# A minibinder for a Curtobacterium CdiI immunity protein domain-containing protein

The target was a CdiI immunity protein domain-containing protein from Curtobacterium, possibly a single domain of it.

Target sequence: MDFEALKARTPAISSILSGAFHQDWQDDWDSAEDVWRAAIDDAPSPQISQLDADSALLIEHLHTDADVLRFISVNASGFSPQLDAMREPRQWLRTLHARVQTRTDREGAL

Starting binder: DDFEVLVQLVLAILKRLFRALRKGSKKAITLYELLQEYYPEFVEEAARRGSGSSDVKEAIAEHAKAEKRYLRFLRRVRRRRRRRR

In silico complex, binder last:
């Protein structure tokens, strides 16, 4: 699998992993949950379609825990599903996808 | 796949330990030494595979600087806690 290509195809999620979760992100944020809440739950309306497309593509291509961790690694992310979310990496990805779907559904209800 | 998951977990732990060491944590030294003692192959591989080799090399260099600063700080604090008035 070409993880650099997948990174380029998922700009919204990859921006969160590489930007908000930079190497010293814990100086800026009390928890990873606060980052995901700000970036997904409170995402501005224009970002929702890209978040939805990105999360669907990641679920489609990242089949194993190792795949998820390699994707996070190619983003040079400071985020760890195991350490920051207490979840196995693939399980975490499923929760991310569900979180994006919830935000997308809320946008449609407006 | 189990090997890759463990290597990536060790890498995530190392990044946290090096950050804690830069901030003066004594416990980070002990945890790093335990990882090296029990998982030396994974620590070595994680260092090689770090998010860019330069990030891991920089973290190792900062570890050495932070350790020296920390030891100097501890000696200073111990001298100040001995009241001499």
């Amino acid at each position: 699998m070409d993880f650099e290509a997948l990174k380029a195809r998922t700009p919204a999620i990859s921006s969160i992993l590489s930007g908000a979760f930079h190497q010293d992100w814990q100086d800026d944020w009390d928890s990873a949950e606060d980052v995901w809440r700000a970036a997904i739950d409170d995402a501005p309306s224009p970002q929702i379609s890209q978040l939805d497309a990105d999360s669907a593509l990641l679920i489609e291509h990242l089949h194993t825990d190792a795949d998820v961790l390699r994707f996070i690694s190619v983003n040079a992310s400071g985020f760890s599903p195991q350490l920051d979310a207490m979840r196995e990496p693939r399980q975490w990805l499923r929760t991310l996808h569900a979180r994006v779907q919830t935000r997308t559904d809320r946008e449609g209800a407006l | 796949d189990d090997f890759e998951v463990l290597v990536q977990l060790v890498l995530a732990i190392l990044k946290r330990l090096f950050r804690a060491l830069r901030k003066g944590s004594k416990k980070a030294i002990t945890l790093y030494e335990l990882l090296q003692e029990y998982y030396p192959e994974f620590v070595e591989e994680a260092a090689r595979r770090g998010s860019g080799s330069s990030d891991v090399k920089e973290a190792i260099a900062e570890h050495a600087k932070a350790e020296k600063r920390y030891l100097r700080f501890l000696r200073r604090v111990r001298r100040r806690r001995r009241r001499r008035r």

All structures and effects on binding described here were computed, not measured.

## The polar contacts of helix 1

Carrying D to E at position 1, K to S at position 15 and R to K at position 16, the binder formed a far weaker predicted interaction than the starting design, which served as the reference. Binder D1 had rested on target A66, and K15 had grazed target Q23 and S77. Binder R16 had hydrogen-bonded to the backbone of target G78, packed against L83 and formed a salt bridge with D84. The mutant could not be placed reliably, leaving the cause unclear.

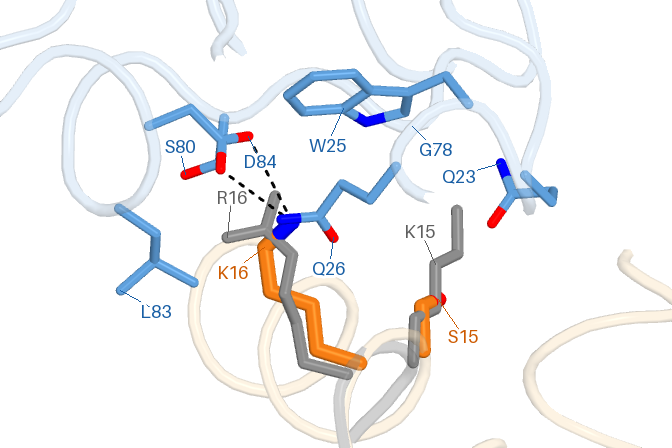
R to K at position 16 and K to S at position 15 near target Q23, G78, L83 and D84, with old side chains gray, new ones orange and target residues blue. Dashes in these pictures mark polar contacts in a single prediction; the text counts only contacts that most of the models share.

After V to M at position 5, R to N at position 16 and S to F at position 51, the binder was predicted to hold the target far more loosely than the reference did. Binder V5 had lain against target D65, A66 and L69, while S51 had no steady partner. No dependable pose emerged, but a short, neutral asparagine could not have kept the salt bridge to target D84.

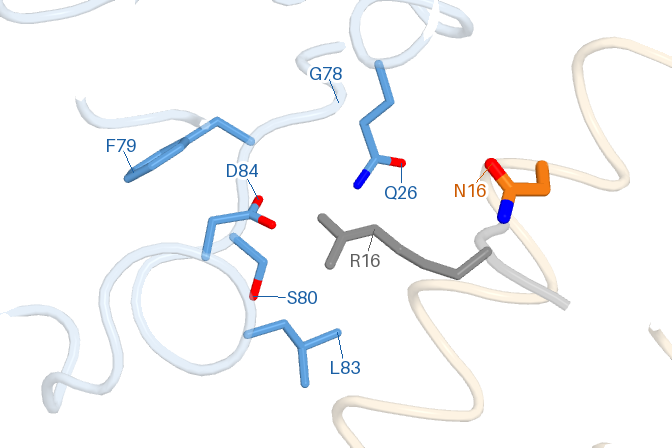
R to N at position 16, overlaid on the reference pose near target G78, L83 and D84.

When the swaps were L to I at position 9, K to R at position 15 and R to W at position 19, predicted binding went down steeply. Binder L9 had packed against target Q82 and L83, and R19 had paired with target D24 and D27. The new arrangement was uncertain, though tryptophan offered those acids no positive charge.

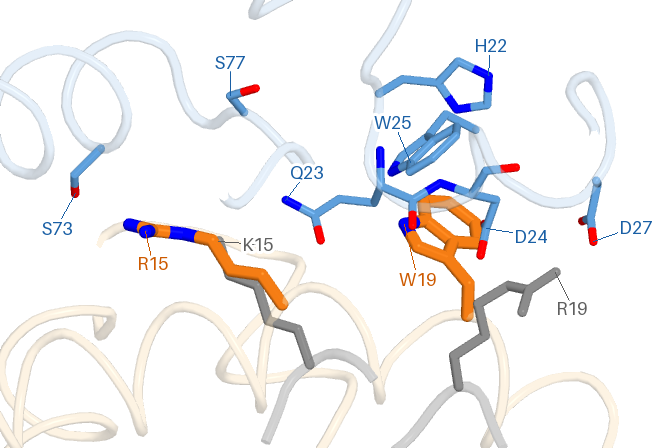
R to W at position 19 and K to R at position 15, overlaid on the reference pose near target Q23, D24, D27 and S77.

## The nonpolar face and the neighboring helices

With Q to L at position 8, R to K at position 16, Y to K at position 38 and A to I at position 47, predicted affinity rose, and this mutant became the reference. Binder Q8 had packed against target L69, whereas L8 reached R70 as well, plausibly because leucine suited the nonpolar parts of both side chains. Binder K16 kept the arginine's contacts, and D55 came to rest on target A76. Positions 38 and 47 stayed clear of the target, and no single swap could be credited.

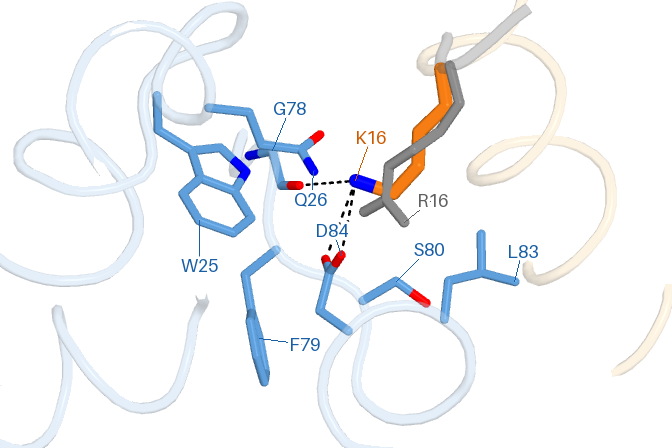
R to K at position 16 near target G78, L83 and D84.

Carrying V to Q at position 5, L to V at position 9 and D to S at position 55, the binder made a much weaker computed interaction than the reference. Binder V5 and L9 had supplied nonpolar packing, and D55 had lain against target Q23 and A76. With no trustworthy pose, poorer packing from a polar glutamine and a shorter valine was only a possible explanation.

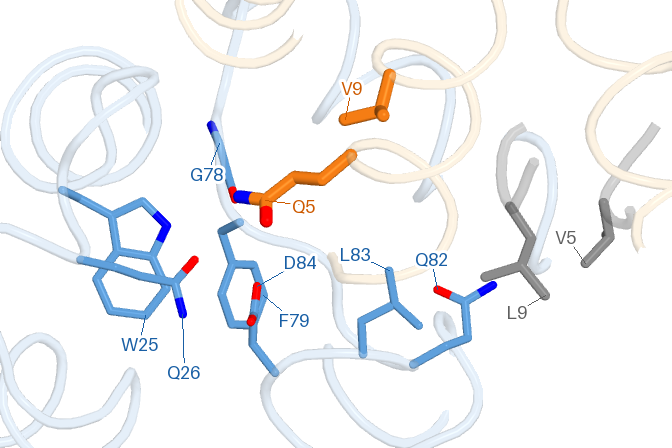
V to Q at position 5 and L to V at position 9, overlaid on the reference pose near target Q82 and L83.

After A to L at position 12, R to N at position 19 and R to H at position 22, the modelled hold on the target was far looser. Binder A12 had only brushed target S80 and L83, while both arginines had paired with target D24. The mutant's position was unresolved, but less positive charge facing that acid may have mattered.

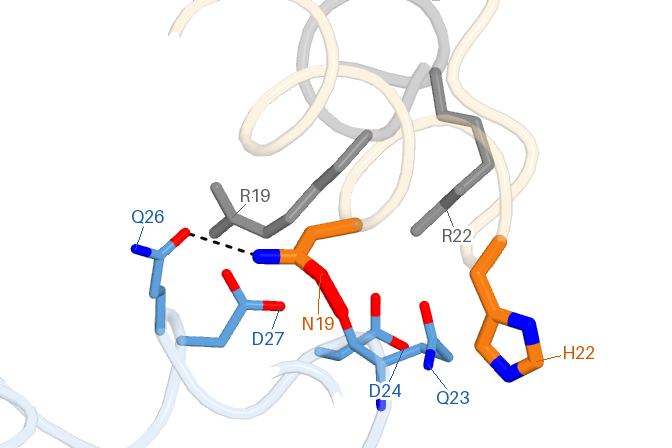
R to N at position 19 and R to H at position 22 near target D24 and D27.

When the binder received L to F at position 9, R to F at position 19, R to Y at position 22 and D to Q at position 55, predicted binding dropped sharply. No convincing complex was obtained. Aromatic rings could not replace the salt bridges to target D24 and D27, and binder F9 may have fitted poorly against target Q82 and L83.

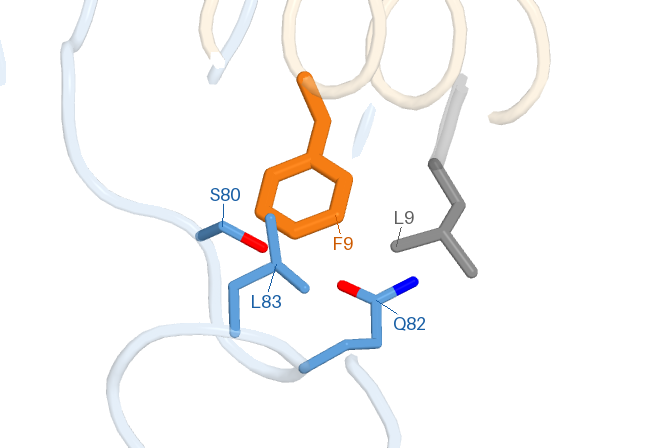
L to F at position 9, overlaid on the reference pose near target Q82 and L83.

With L to T at position 8, L to H at position 9 and R to L at position 19, computed affinity fell a long way, and the pose was unreliable. The swaps put polar groups where leucines had covered target L69 and L83, and a hydrocarbon where arginine had met target D24 and D27. Either mismatch could have contributed.

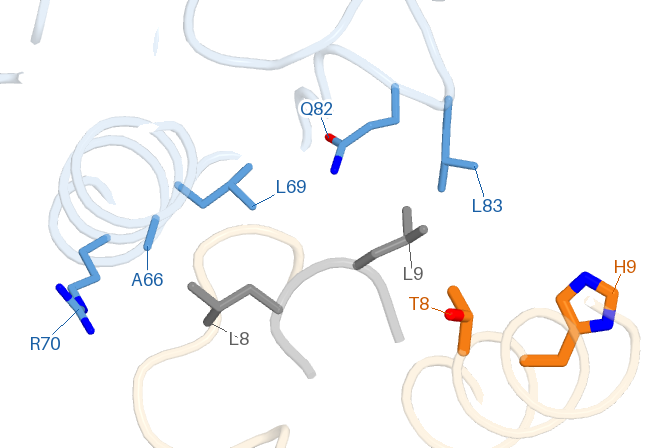
L to H at position 9 and L to T at position 8, overlaid on the reference pose near target L69, R70, Q82 and L83.

Carrying L to I at position 34, S to P at position 51 and E to R at position 58, the binder formed a far stronger predicted interaction and became the reference. Binder L34, on helix 2, had lacked a steady contact, but I34 packed against target L83, perhaps helped by its different branching. Positions 51 and 58 remained off the interface, so any effect of theirs was presumably indirect. Binder R19 added packing on target D24 and a hydrogen bond to the backbone of Q23, while binder D55 left target A76 for a salt bridge with R70.

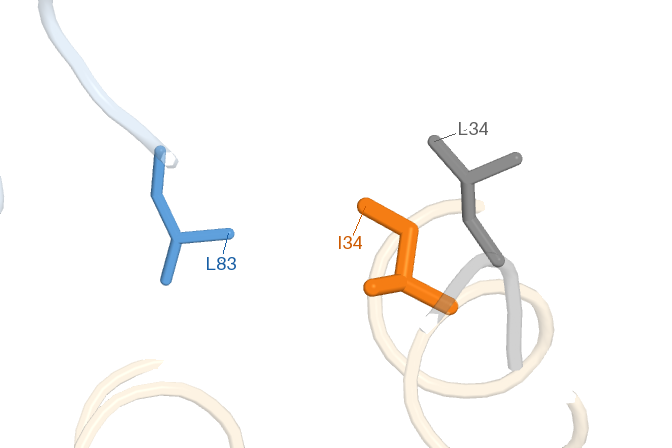
L to I at position 34 beside target L83, with the earlier binder overlaid on the new pose.

After L to Q at position 8, I to L at position 13, E to P at position 37 and A to Q at position 64, the binder was expected to hold on much more loosely than the reference. Binder L8 had covered target L69 and R70, and I13 had touched target L83; the other two positions had no steady partners. No pose was credible. Besides any lost packing, the proline may have distorted helix 2.

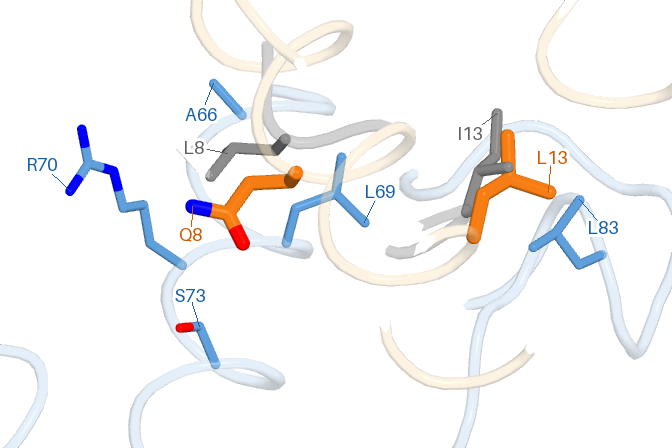
L to Q at position 8 and I to L at position 13 near target L69, R70 and L83.

## Around target S80 and the acidic patch

When the swaps were A to Q at position 12, K to R at position 27 and S to A at position 54, predicted binding stayed about the same, and the reference was kept. Binder Q12 hydrogen-bonded to target S80, which alanine had only skimmed. Binder R27 packed against target Q26 and paired with D27, where lysine had merely grazed Q26. Binder L8 also reached target A66, and position 54 stayed out of contact. However, binder R19 lost its Q23 hydrogen bond, D24 packing and D27 salt bridge with the target, possibly offsetting the gains.

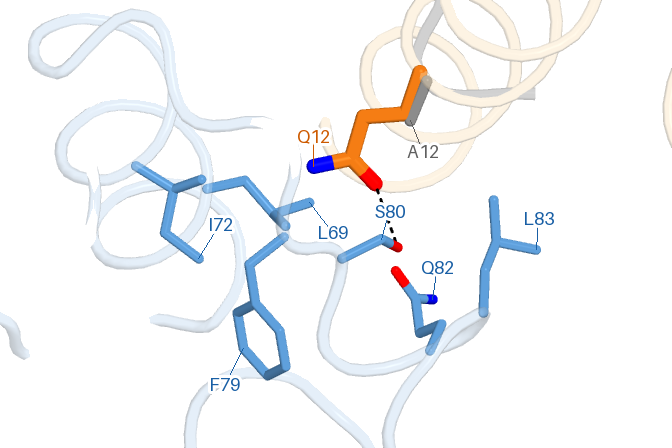
A to Q at position 12 near target F79, S80 and L83.

With L to V at position 8, K to R at position 15 and R to K at position 22, predicted affinity fell steeply. Binder V8 kept target L69 but no longer reached R70. Binder K15 had by now been hydrogen-bonding to the backbone of target S77, whereas R15 only brushed Q23, and binder K22 lost the salt bridge to target D24. The bridge from binder D55 to target R70 also disappeared. Even chemically similar side chains thus seemed to differ in reach and fit.

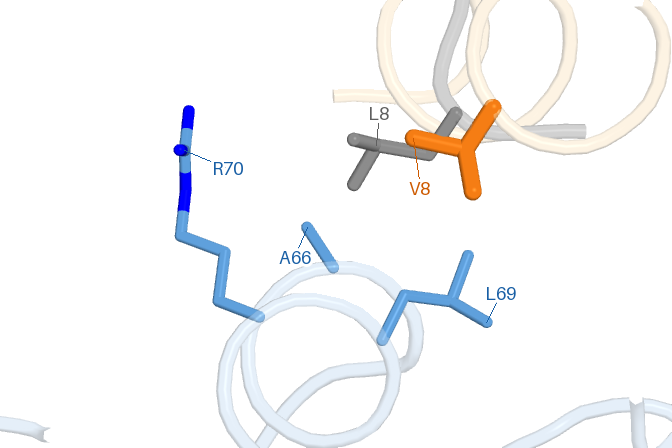
L to V at position 8 near target A66, L69 and R70.

Carrying A to Q at position 12, K to R at position 16, R to Y at position 19 and S to N at position 53, the binder made a much weaker modelled interaction. Binder Q12 hydrogen-bonded to the backbone of target S77 and F79, R16 kept the lysine's contacts, and N53 grazed target A76. Binder Y19 packed against target D24 and Q26 and hydrogen-bonded to D27, but could form no salt bridges, and binder D55 parted from target R70. The lost charge pairs may have outweighed the new hydrogen bonds.

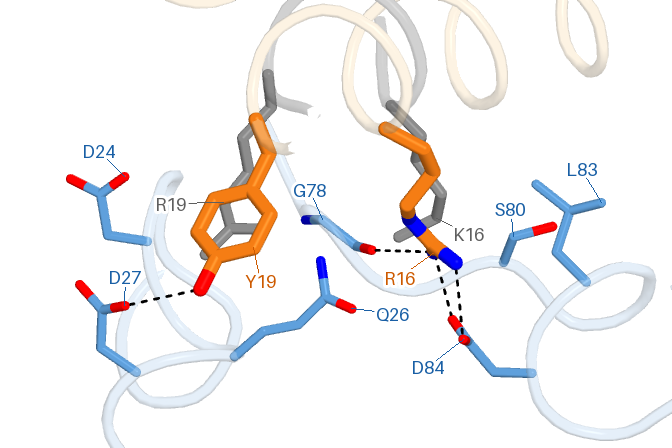
K to R at position 16 and R to Y at position 19 near target D24, D27, G78 and D84.

## Charge pairs and the packing around target L83

After E to Q at position 4, I to A at position 13, K to E at position 16 and D to I at position 55, the predicted hold was far looser, with no well-defined pose. Binder E4 and D55 had both paired with target R70, and both lost their charge. Binder E16 would probably have repelled target D84, and A13 offered little to pack against target L83.

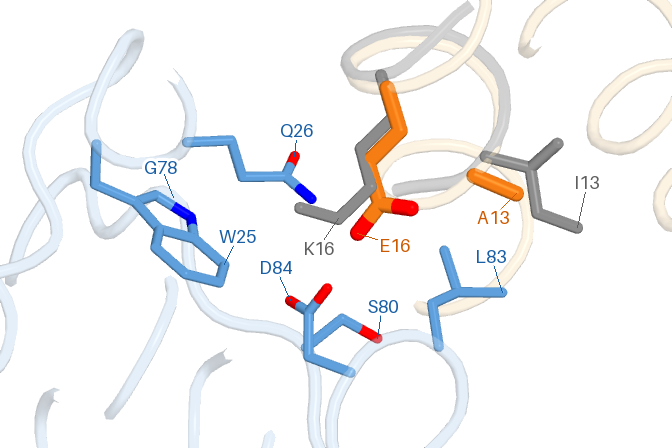
K to E at position 16 and I to A at position 13, overlaid on the reference pose near target L83 and D84.

When the binder took I to V at position 13, K to E at position 15 and R to L at position 19, computed binding went down sharply. The complex could not be modelled with confidence. Glutamate could not donate lysine's hydrogen bond to the backbone of target S77, leucine could not pair with target D24 or D27, and valine had less reach toward target L83.

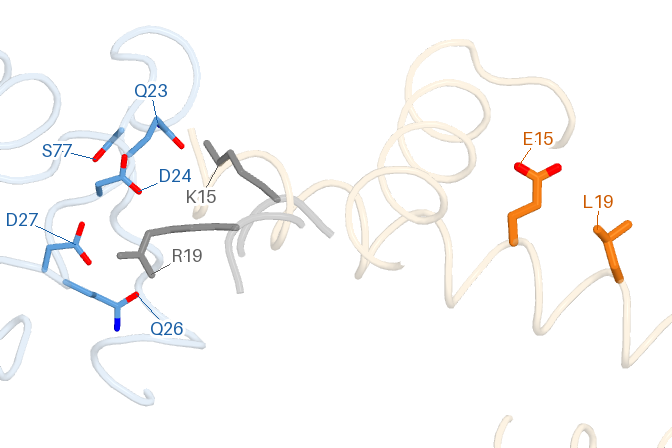
R to L at position 19 and K to E at position 15, overlaid on the reference pose near target D24, D27 and S77.

With K to R at position 16, I to L at position 34, P to K at position 40 and R to Y at position 69, predicted affinity fell greatly. Binder R16 retained the lysine's contacts, and positions 40 and 69 stayed away from the target. Binder L34 only skimmed target L83, which fitted a preference for isoleucine, although this small difference did not clearly explain so large a loss.

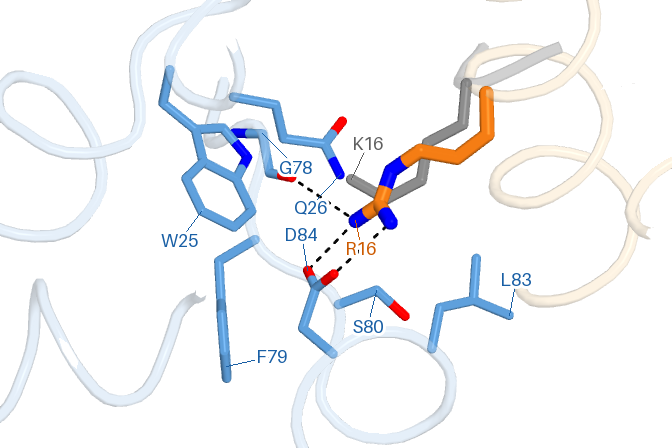
K to R at position 16 near target G78, L83 and D84.

Carrying V to A at position 5, R to I at position 19 and D to E at position 55, the binder formed a weaker predicted interaction than the reference. Binder A5 only brushed target D65 and A66, where valine had packed. Binder I19 rested on target Q23 without the arginine's salt bridges. Because binder E55 still paired with target R70, the other two swaps were the likelier causes.

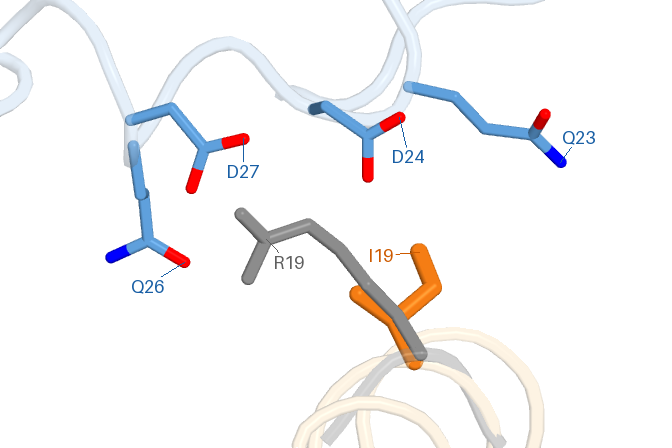
R to I at position 19 near target Q23, D24 and D27.

After L to Q at position 9, I to V at position 13, K to R at position 16 and K to V at position 23, the binder was predicted to hold on far more loosely. Binder Q9 traded packing on target Q82 and L83 for a hydrogen bond to Q82, and V13 hardly reached L83. Binder R16 preserved the existing contacts, but V23 gave up salt bridges to target D24 and D27. Lost packing and lost charge probably both contributed.

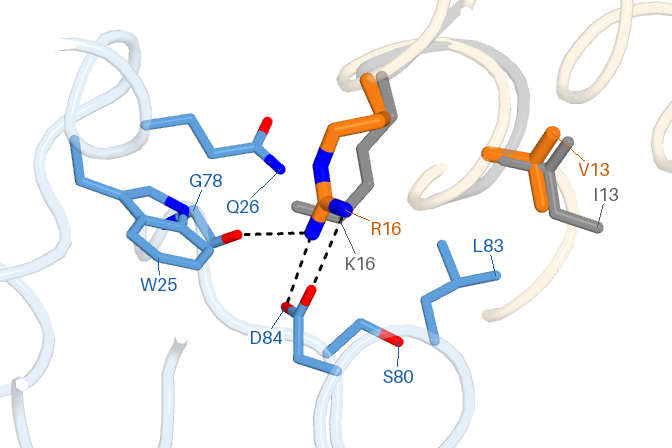
K to R at position 16 and I to V at position 13 near target G78, L83 and D84.

When the swaps were A to Q at position 12, R to E at position 22 and K to R at position 27, predicted binding went up, and this mutant became the reference. Binder Q12 packed against target S80 and hydrogen-bonded to it. Binder R27 packed against target Q26, hydrogen-bonded to its backbone and paired with D27. Binder E22 lost the bridge to target D24, and R19 lost its bridge to D27, but binder K23 added packing on target D24 and L8 reached target A66. The earlier mutant with Q12 and R27 had only matched the reference. It differed at positions 22 and 54, and the contacts did not establish why this combination fared better.

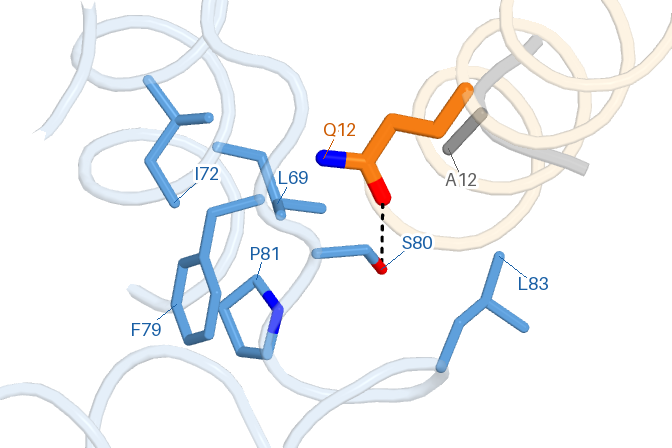
A to Q at position 12 near target F79, S80 and L83.

## What the target wants from a binder

That last mutant was the best overall, with a confidently modelled interface and far stronger predicted binding than the starting design.

Final binder: DDFEVLVLLVLQILKKLFRALEKGSKRAITLYEILQEKYPEFVEEAIRRGPGSSDVKRAIAEHAKAEKRYLRFLRRVRRRRRRRR

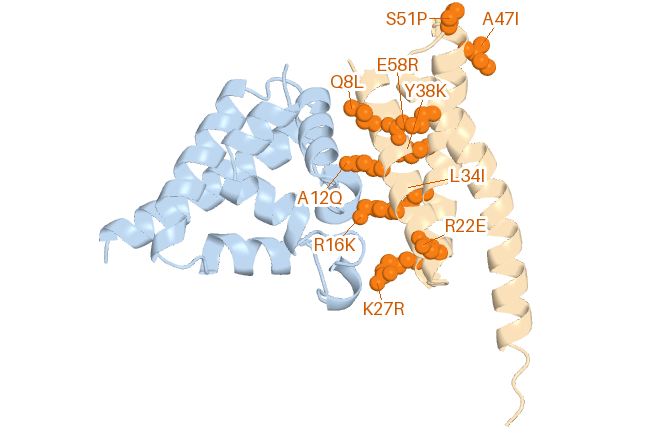
The final complex, with the target pale blue, the binder pale orange and side chains that differ from the start as orange spheres.

Because swaps always came in groups, each preference was an inference. The predictions favored aliphatic side chains of particular shapes: binder V5 against target D65 and A66, binder L8 against target A66, L69 and R70, and binder L9, I13 and I34 around target L83.

They also favored complementary charges around that packing. Binder K16 met target D84 and the G78 backbone, while binder R19, K23 and R27 served the acidic patch of target D24 and D27. Binder E4 and D55 paired with target R70. Hydrogen bonds ran from binder K15 to the backbone of target A76 and S77, and from binder Q12 to target S80. Position 22 did not need a positive charge in the final design.

The predictions argued against shrinking the packing residues or making them polar, against putting an acid or a neutral residue opposite target D84, and against replacing binder K15. Most consistently, every mutant that gave up binder R19 was predicted to bind more weakly, whether the replacement was aromatic, aliphatic or polar.